# Changing a nanobody against the HigA antidote protein

A histidine, one of several clustered near the target's N terminus, sits in a loop at one end of the binding site. The rest of the site spans a second loop and helical surfaces that mix charged and nonpolar side chains. The target is a HigA family addiction module antidote protein from Pseudomonadota, and the binder is a nanobody of 115 residues. All structures and changes in binding described here are computed, not measured.

Target sequence: MDTHLHHPHPGAILREDVLPALGLTVTEAAAQLDVTRATLSRVLNGRAAVSPEMALRIEAWLGRDRGGDAGLWLRMQANFDRHAAELRLRDHPLRVMRAPEAVPA

Starting nanobody: QVQLQESGGGLVQPGGSLRLSCAASGSISEMVLAGWYRQPPGKQREWVATITRSGEIFYADSVKGRFAISRDNAKNTVYLQMNDLKPEDTAVYYCNAISRYGMSWGQGTQVTVSS

Computed backbone of the complex, before any changes:
């Protein structure tokens, strides 16, 4: 079983769970979010990140009390991006030097 | 649809602890987001903590470091361990879950933090 599928793009959560739970098509959800269908579709398919603006649209759309907290959606996106980067860099380690110690006062 | 029932609320002194439970009638492992919300007296319901299907955990800043969310898929239960409780934590606590089959809320459990 492929364990990296445990960190789905937050757009997949919208596509597979939120939209069906609300009974909305992509077209209807895009209209409610005040974005084009194409813009929403890229997020739903993992081709675009949930941006800070999109996170705020989701917050206004769902409400903070119904899973729409913008910070939640941004943190989910950041976790996805971090995991994806770790996978890409597994065989190509970064050449980053340890920062020096802070200068004494 | 998934039905949720909270338990574990009560009266506790400042600095005390409580553990809330949220029992689900369906499989909690099929839920994409499970979480805790609270409604303080006279205020709107606010987000507290979330655990995703993959096990990722998120907290509101006001509770980070004091509260711990977890789940037990075998028991179909989500937990909220609340430590170092403060009077401002007084609220009705609700669990919530989102899945492809809908959004579900529990009935709520009262937590009162008072000397």
């Amino acid at each position: 079983m492929d364990t990296h599928l445990h960190h789905p793009h937050p757009g997949a959560i919208l596509r597979e769970d939120v939209l069906p739970a609300l009974g909305l098509t992509v077209t209807e959800a895009a209209a409610q979010l005040d974005v084009t269908r194409a813009t929403l579709s890229r997020v739903l398919n993992g081709r675009a990140a949930v941006s800070p603006e999109m996170a705020l649209r989701i917050e206004a759309w769902l409400g903070r009390d119904r899973g729409g907290d913008a910070g939640l959606w941004l943190r989910m996106q950041a976790n996805f991006d971090r995991h994806a980067a770790e996978l890409r860099l597994r065989d190509h380690p970064l050449r980053v030097m340890r920062a020096p110690e802070a200068v004494p006062a | 649809q998934v039905q949720l029932q909270e338990s574990g609320g009560g009266l506790v002194q400042p600095g005390g602890s409580l553990r809330l439970s949220c029992a689900a009638s369906g499989s909690i492992s099929e839920m994409v987001l499970a979480g805790w919300y609270r409604q303080p007296p006279g205020k709107q319901r606010e987000w507290v903590a979330t655990i995703t299907r993959s096990g990722e955990i998120f907290y509101a800043d006001s509770v980070k470091g004091r509260f711990a969310i977890s789940r037990d898929n075998a028991k179909n239960t989500v937990y909220l361990q609340m430590n170092d409780l403060k009077p401002e934590d007084t609220a009705v606590y609700y669990c919530n879950a989102i899945s492809r089959y809908g959004m579900s809320w529990g009935q709520g459990t009262q937590v009162t933090v008072s000397s």

Residues are numbered sequentially along each chain, not by an antibody scheme. In the starting model, the nanobody's CDR2 reaches the target's H6, H7 and D17 and the helix running from L72 to N79. CDR1 lies against target I13 and D17, while CDR3 and the framework meet the target loop around D65 and R66. Each trial is made from, and compared with, the best design so far.

## Trial 1: R53Y and F58M

Together, R53Y and F58M are expected to weaken the complex. In the starting CDR2, R53 forms a salt bridge with target D17, and F58 lies against target L72, R75, M76 and N79. The pair removes both a positive charge and an aromatic ring. The variant cannot be placed reliably on the target, so its contacts are unknown and either change could be responsible. The starting design stays.

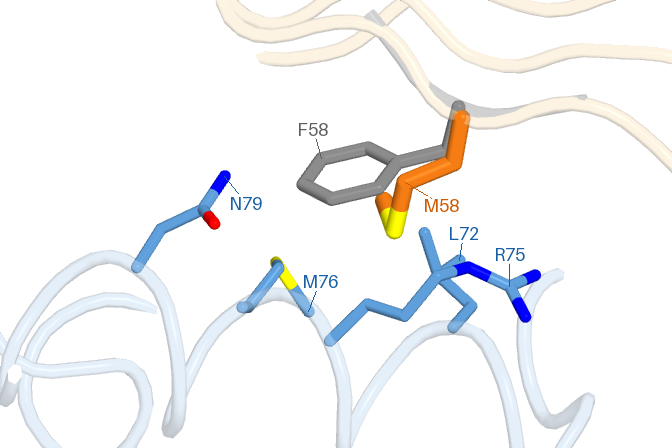
F58M overlaid on the earlier pose near target L72, R75, M76 and N79, with the old side chain gray, the new one orange and target residues blue. Only one of the repeated predictions is pictured each time, with dashes for its possible hydrogen bonds; the text counts only contacts that most of the models share.

## Trial 2: T52F and E56H

Taken as a pair, T52F and E56H appear to disfavor predicted binding. In CDR2, T52 only grazes target M76, while E56 hydrogen-bonds to target H7 and N79. A phenyl ring may crowd the first position, or the second may miss its carboxylate, but the model is too uncertain to tell. Neither change is kept.

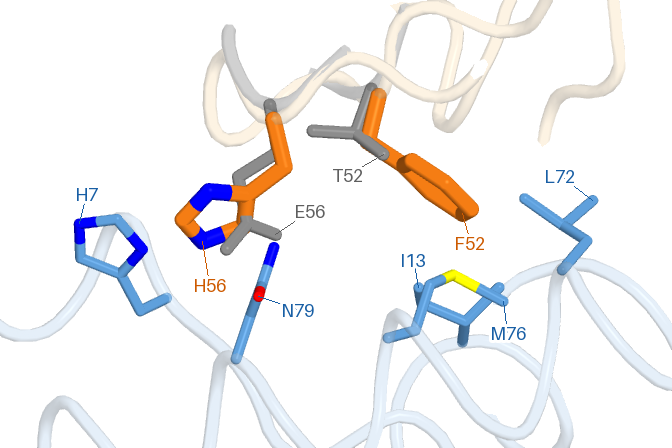
T52F and E56H overlaid on the earlier pose, with target H7, I13, L72, M76 and N79.

## Trial 3: R53Y

Grafting R53Y alone onto the best design so far loosens its predicted grip. No dependable pose emerges, but this change is now shown to be unfavorable without F58M. Tyrosine cannot replace arginine's charge pairing with target D17, which is the likely cost. R53 stays.

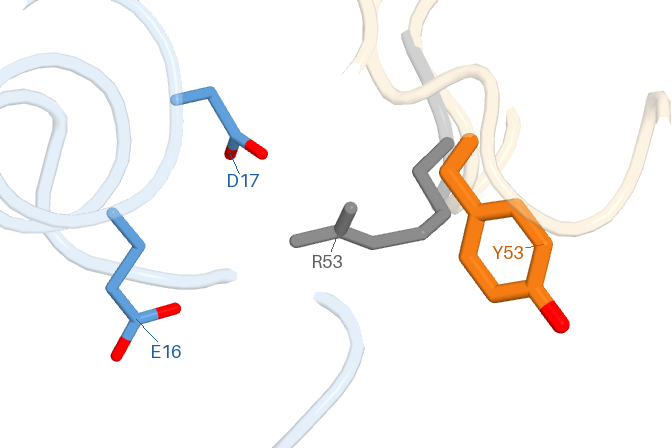
R53Y overlaid on the earlier pose beside target E16 and D17.

## Trial 4: T52I and E56D

With T52I and E56D, the nanobody is predicted to bind much more tightly. Where threonine scarcely reached the target, I52 nestles against target P8 and I13, nonpolar partners well suited to isoleucine. The shorter D56 keeps the hydrogen bonds to target H7 and N79, though it no longer packs against N79. The nanobody's S54 also settles against target P8.

CDR2 seems to fit more snugly, but the credit cannot be divided between the changes. Both are carried forward.

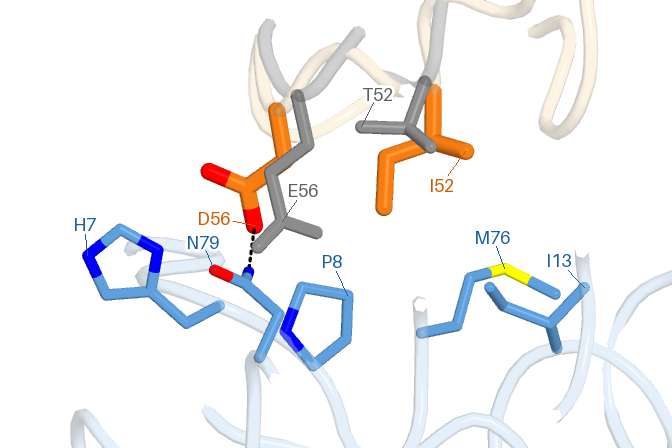
T52I and E56D with target H7, P8, I13, M76 and N79.

## Trial 5: R100K

The predicted outcome for R100K, against the best design so far, is a wash. R100 in CDR3 makes a hydrogen bond from its backbone to that of target A21, whereas K100 only brushes target E16, D17, P20 and A21. Lysine preserves the charge, and neither that bond nor arginine itself seems essential. R100 is retained.

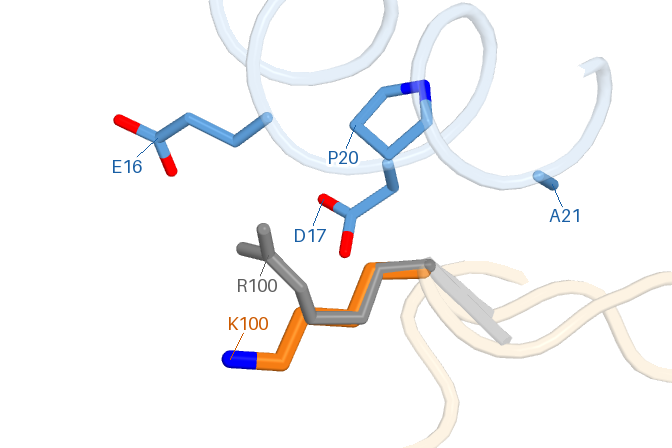
R100K near target E16, D17, P20 and A21.

## Trial 6: F58W and I98D

Here F58W and I98D sharply lower predicted binding, and the model finds no convincing placement. Tryptophan may be too large for the space F58 fills along the target's L72 to N79 helix. In CDR3, I98 lightly touches target R66 and G67, and aspartate there brings a charge close to target D65 and D69 as well. Either could do harm, and both are dropped.

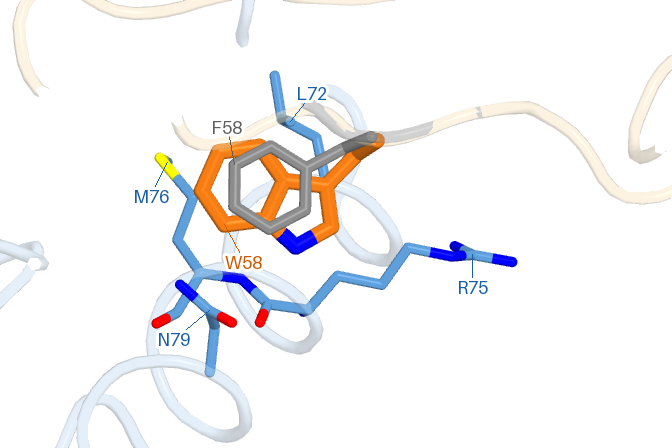
F58W overlaid on the earlier pose against target L72, R75, M76 and N79.

## Trial 7: Y59E and R100F

Y59E with R100F is expected to weaken the complex greatly. Y59 in CDR2 makes only slight contact with target R75, and R100 bonds to target A21 through its backbone. The pair makes the nanobody more negative, which may suit a site containing target E16 and D17 poorly. Without a trustworthy pose, the cause remains open. Neither is kept.

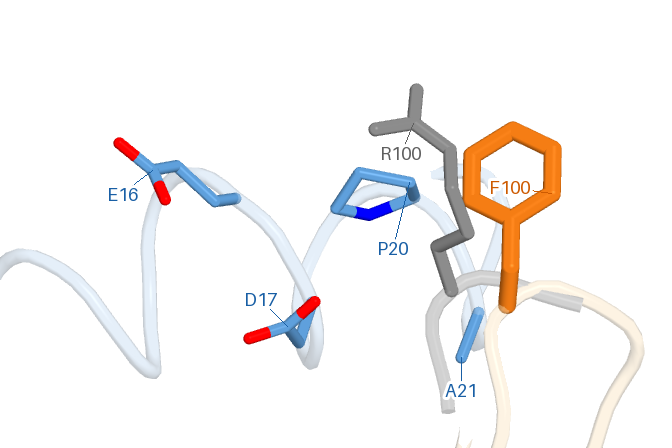
R100F with target E16, D17, P20 and A21.

## Trial 8: L33I

Taken on its own, L33I appears to disfavor binding in the model. L33 in CDR1 rests on target M76, while I33 rests on target I13 instead. The two side chains are the same size, so shape is the likely issue: isoleucine branches closer to the backbone and may not reach M76 as well. L33 stays.

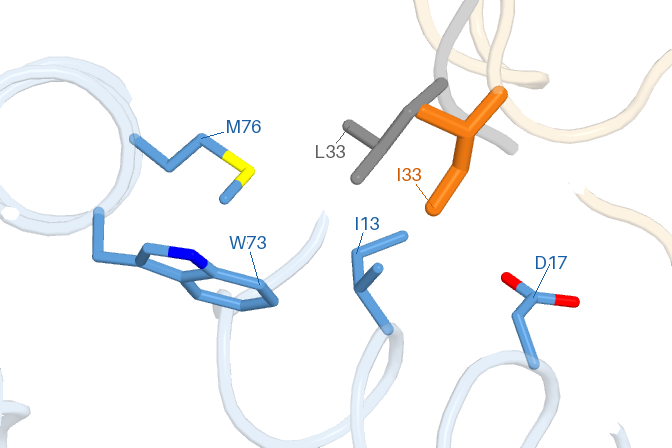
L33I among target I13, D17, W73 and M76.

## Trial 9: D56Y

Introducing D56Y greatly loosens the predicted grip. A compact carboxylate that bonds to target H7 and N79 gives way to a large, neutral ring, and the variant has no well-defined pose. Bulk, lost charge or both could explain this. D56 is retained.

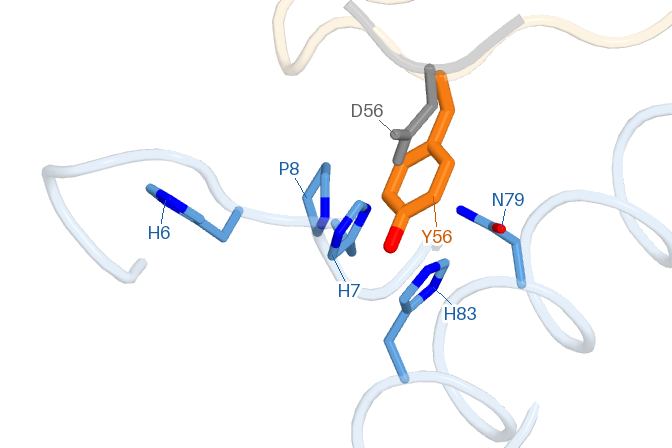
D56Y overlaid on the earlier pose, with target H6, H7, P8, N79 and H83.

## Trial 10: D56N

With D56N, the nanobody is predicted to bind far more loosely. N56 still hydrogen-bonds to target H7, but loses its packing there and the bond to target N79. Asparagine is nearly the size of aspartate, so bulk is an unlikely cause. The position seems to need a carboxylate, whose oxygens can accept bonds from both partners. D56 stays.

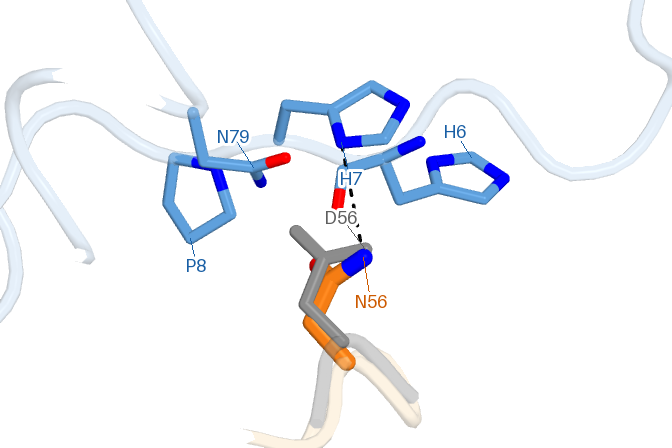
D56N beside target H6, H7, P8 and N79.

## Trial 11: M103W

The predicted outcome for M103W is a gain. M103 in CDR3 lies against target L22 and R66. W103 keeps those contacts, extends to target V18, A21 and L62, and hydrogen-bonds to the backbone of target R66. The indole NH offers a donor that methionine lacks, which may contribute, though this trial cannot separate it from the wider packing. W103 is carried forward.

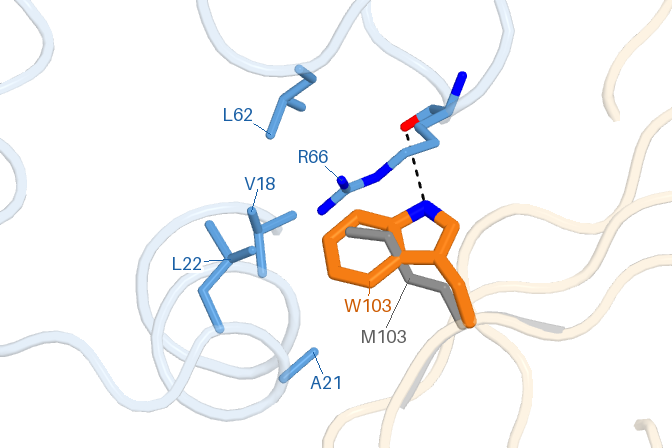
M103W with target V18, A21, L22, L62 and R66.

## Trial 12: V32A

Here V32A raises predicted binding by a large margin. V32 in CDR1 touches target I13 and D17, and A32 touches only D17. Elsewhere in the nanobody, R45 gains a hydrogen bond to the backbone of target D65, and the R100 backbone gains one to target D17. W105 now packs against target R66, while W103 gives up that packing.

Valine may have been holding the surfaces slightly apart, so that a smaller side chain lets the rest seat better. A32 joins the best design so far.

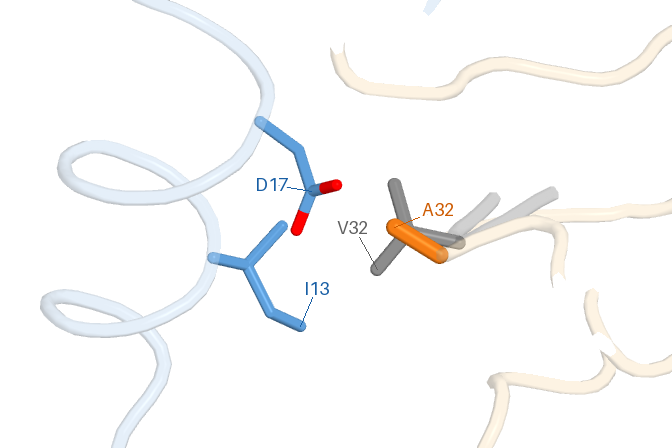
V32A next to target I13 and D17.

## Trial 13: G102L

G102L is expected to leave the complex about as stable as before. Glycine and leucine at this CDR3 position both just skim target A21. The nanobody's Q44, R100 and W103 pick up packing on target D65, P20 and V18, respectively, but W103 loses its hydrogen bond to target R66. These shifts may cancel, and G102 stays.

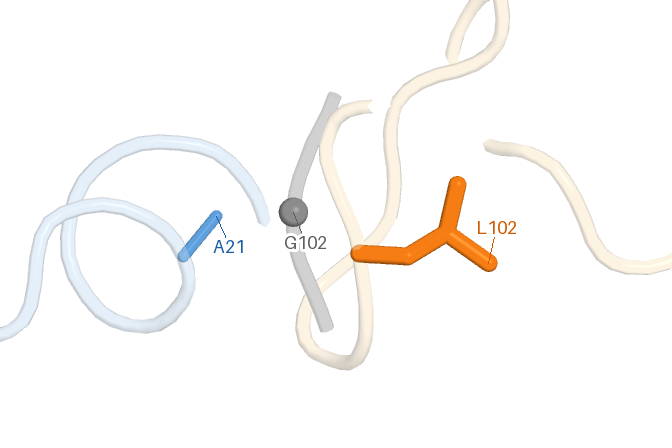
G102L beside target A21.

## Trial 14: F58L and S99T

Taken together, F58L and S99T appear to disfavor predicted binding strongly. L58 keeps target L72 and R75 but no longer reaches M76 or N79. In CDR3, T99 touches target D17 and A21 as faintly as serine did. The nanobody's R53 gains a salt bridge with target E16, but I52 leaves target I13, and the bonds that R45 and R100 gained in trial 12 disappear.

Losing the ring's broad coverage is a plausible cause, although S99T cannot be excluded. Both are dropped.

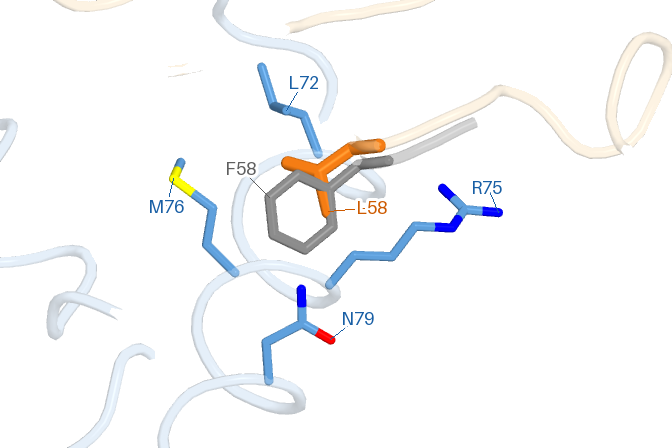
F58L against target L72, R75, M76 and N79.

## Trial 15: W103Q

Grafting W103Q onto the best design so far leaves its predicted grip about the same. Q103 gives up the packing on target A21, L22 and L62 but keeps the hydrogen bond to the backbone of target R66. This suggests that a donor can serve here without a large ring. The bond is not indispensable either, since trial 13 loses it with little net effect. W103 stays.

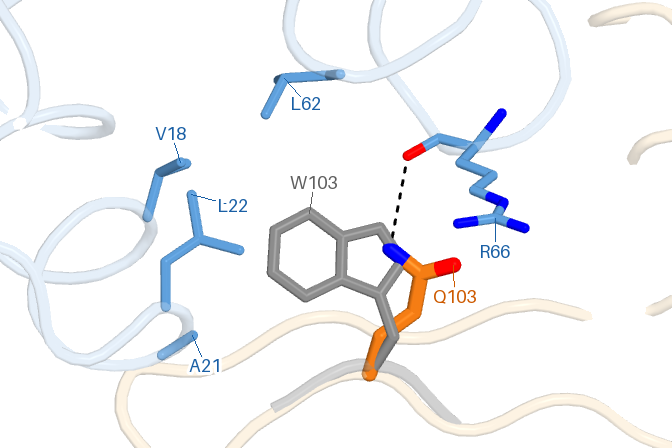
W103Q with target V18, A21, L22, L62 and R66.

## Trial 16: T50W

With T50W, the nanobody is predicted to bind much more loosely. T50 in CDR2 packs against target L72. W50 adds target G67, and the nanobody's W103 regains target R66. However, L33 loses target I13, W47 loses target L72, and R45 loses its bond to target D65. The large ring probably wedges its neighbors away from the target. T50 is retained.

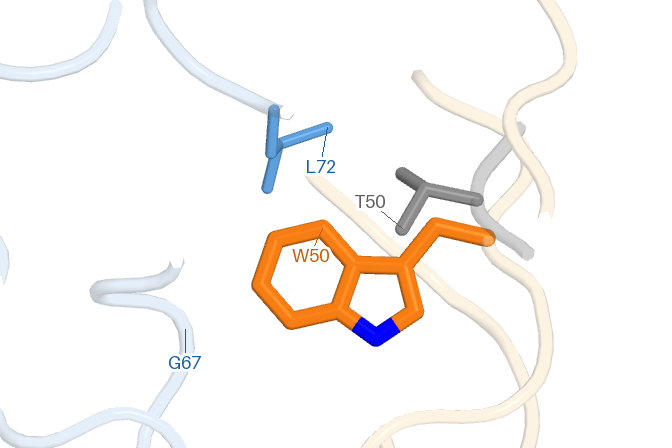
T50W near target G67 and L72.

## Trial 17: L33F

The predicted outcome for L33F is essentially no change. L33 now contacts target I13 and M76, and F33 keeps both while adding target W73. The nanobody's R45 gains a salt bridge with target D65, and I52 shifts from target I13 to M76. Meanwhile, F58 loses target N79, and D61 loses a salt bridge with target R75. The ring seems to fit, with gains and losses in balance, and L33 stays.

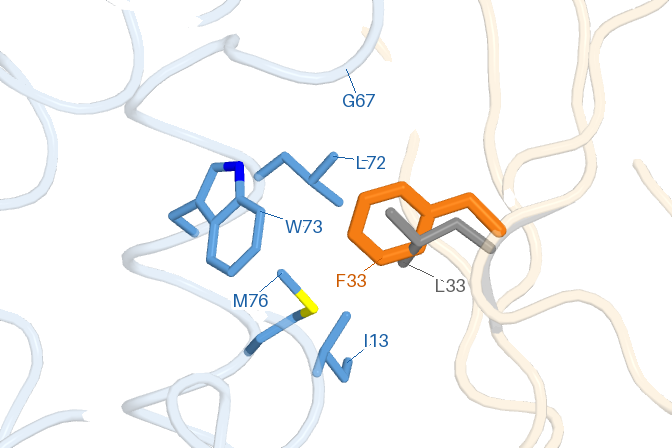
L33F among target I13, G67, L72, W73 and M76.

## The resulting design

The best design overall comes from trial 12 and carries V32A, T52I, E56D and M103W. It is predicted to bind far better than the starting nanobody, with a confidently modelled interface.

Final nanobody: QVQLQESGGGLVQPGGSLRLSCAASGSISEMALAGWYRQPPGKQREWVATIIRSGDIFYADSVKGRFAISRDNAKNTVYLQMNDLKPEDTAVYYCNAISRYGWSWGQGTQVTVSS

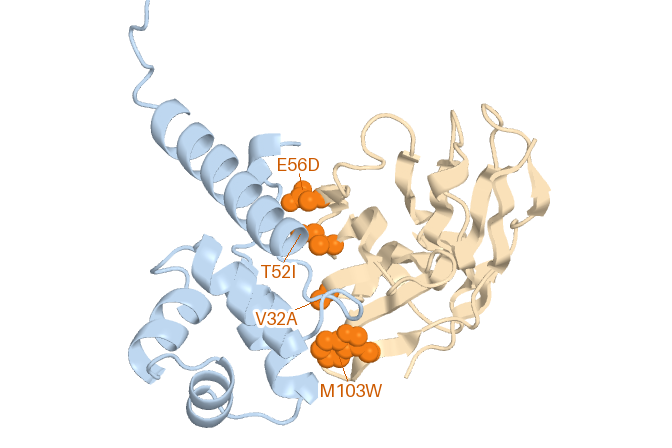
The whole final complex, with the target pale blue, the nanobody pale orange and side chains that differ from the start as orange spheres.

## What this target wants from a binder

The predictions favor a closely fitted CDR2: a carboxylate at 56 for target H7 and N79, arginine at 53 for target D17, and isoleucine at 52 against target P8 and I13. I52 and D56 are favored as a pair. Phenylalanine at 58 covers the helix from target L72 to N79, and every replacement fares worse, though none is tested alone.

In CDR1, they favor a small residue at 32, with leucine or phenylalanine at 33 reaching target M76. In CDR3, tryptophan or glutamine suits 103, each donating a hydrogen bond to the backbone of target R66, while 100 tolerates lysine and 102 tolerates leucine. Framework residues Y37, R45, W47, D61 and W105, left unchanged throughout, complete the modelled interface along target D65 to R75.

The predictions argue against a neutral residue at 56, tyrosine at 53, isoleucine at 33 and a bulky ring at 50. Above all, they favor side chains that let their neighbors seat well, even when a larger one would touch more of the target.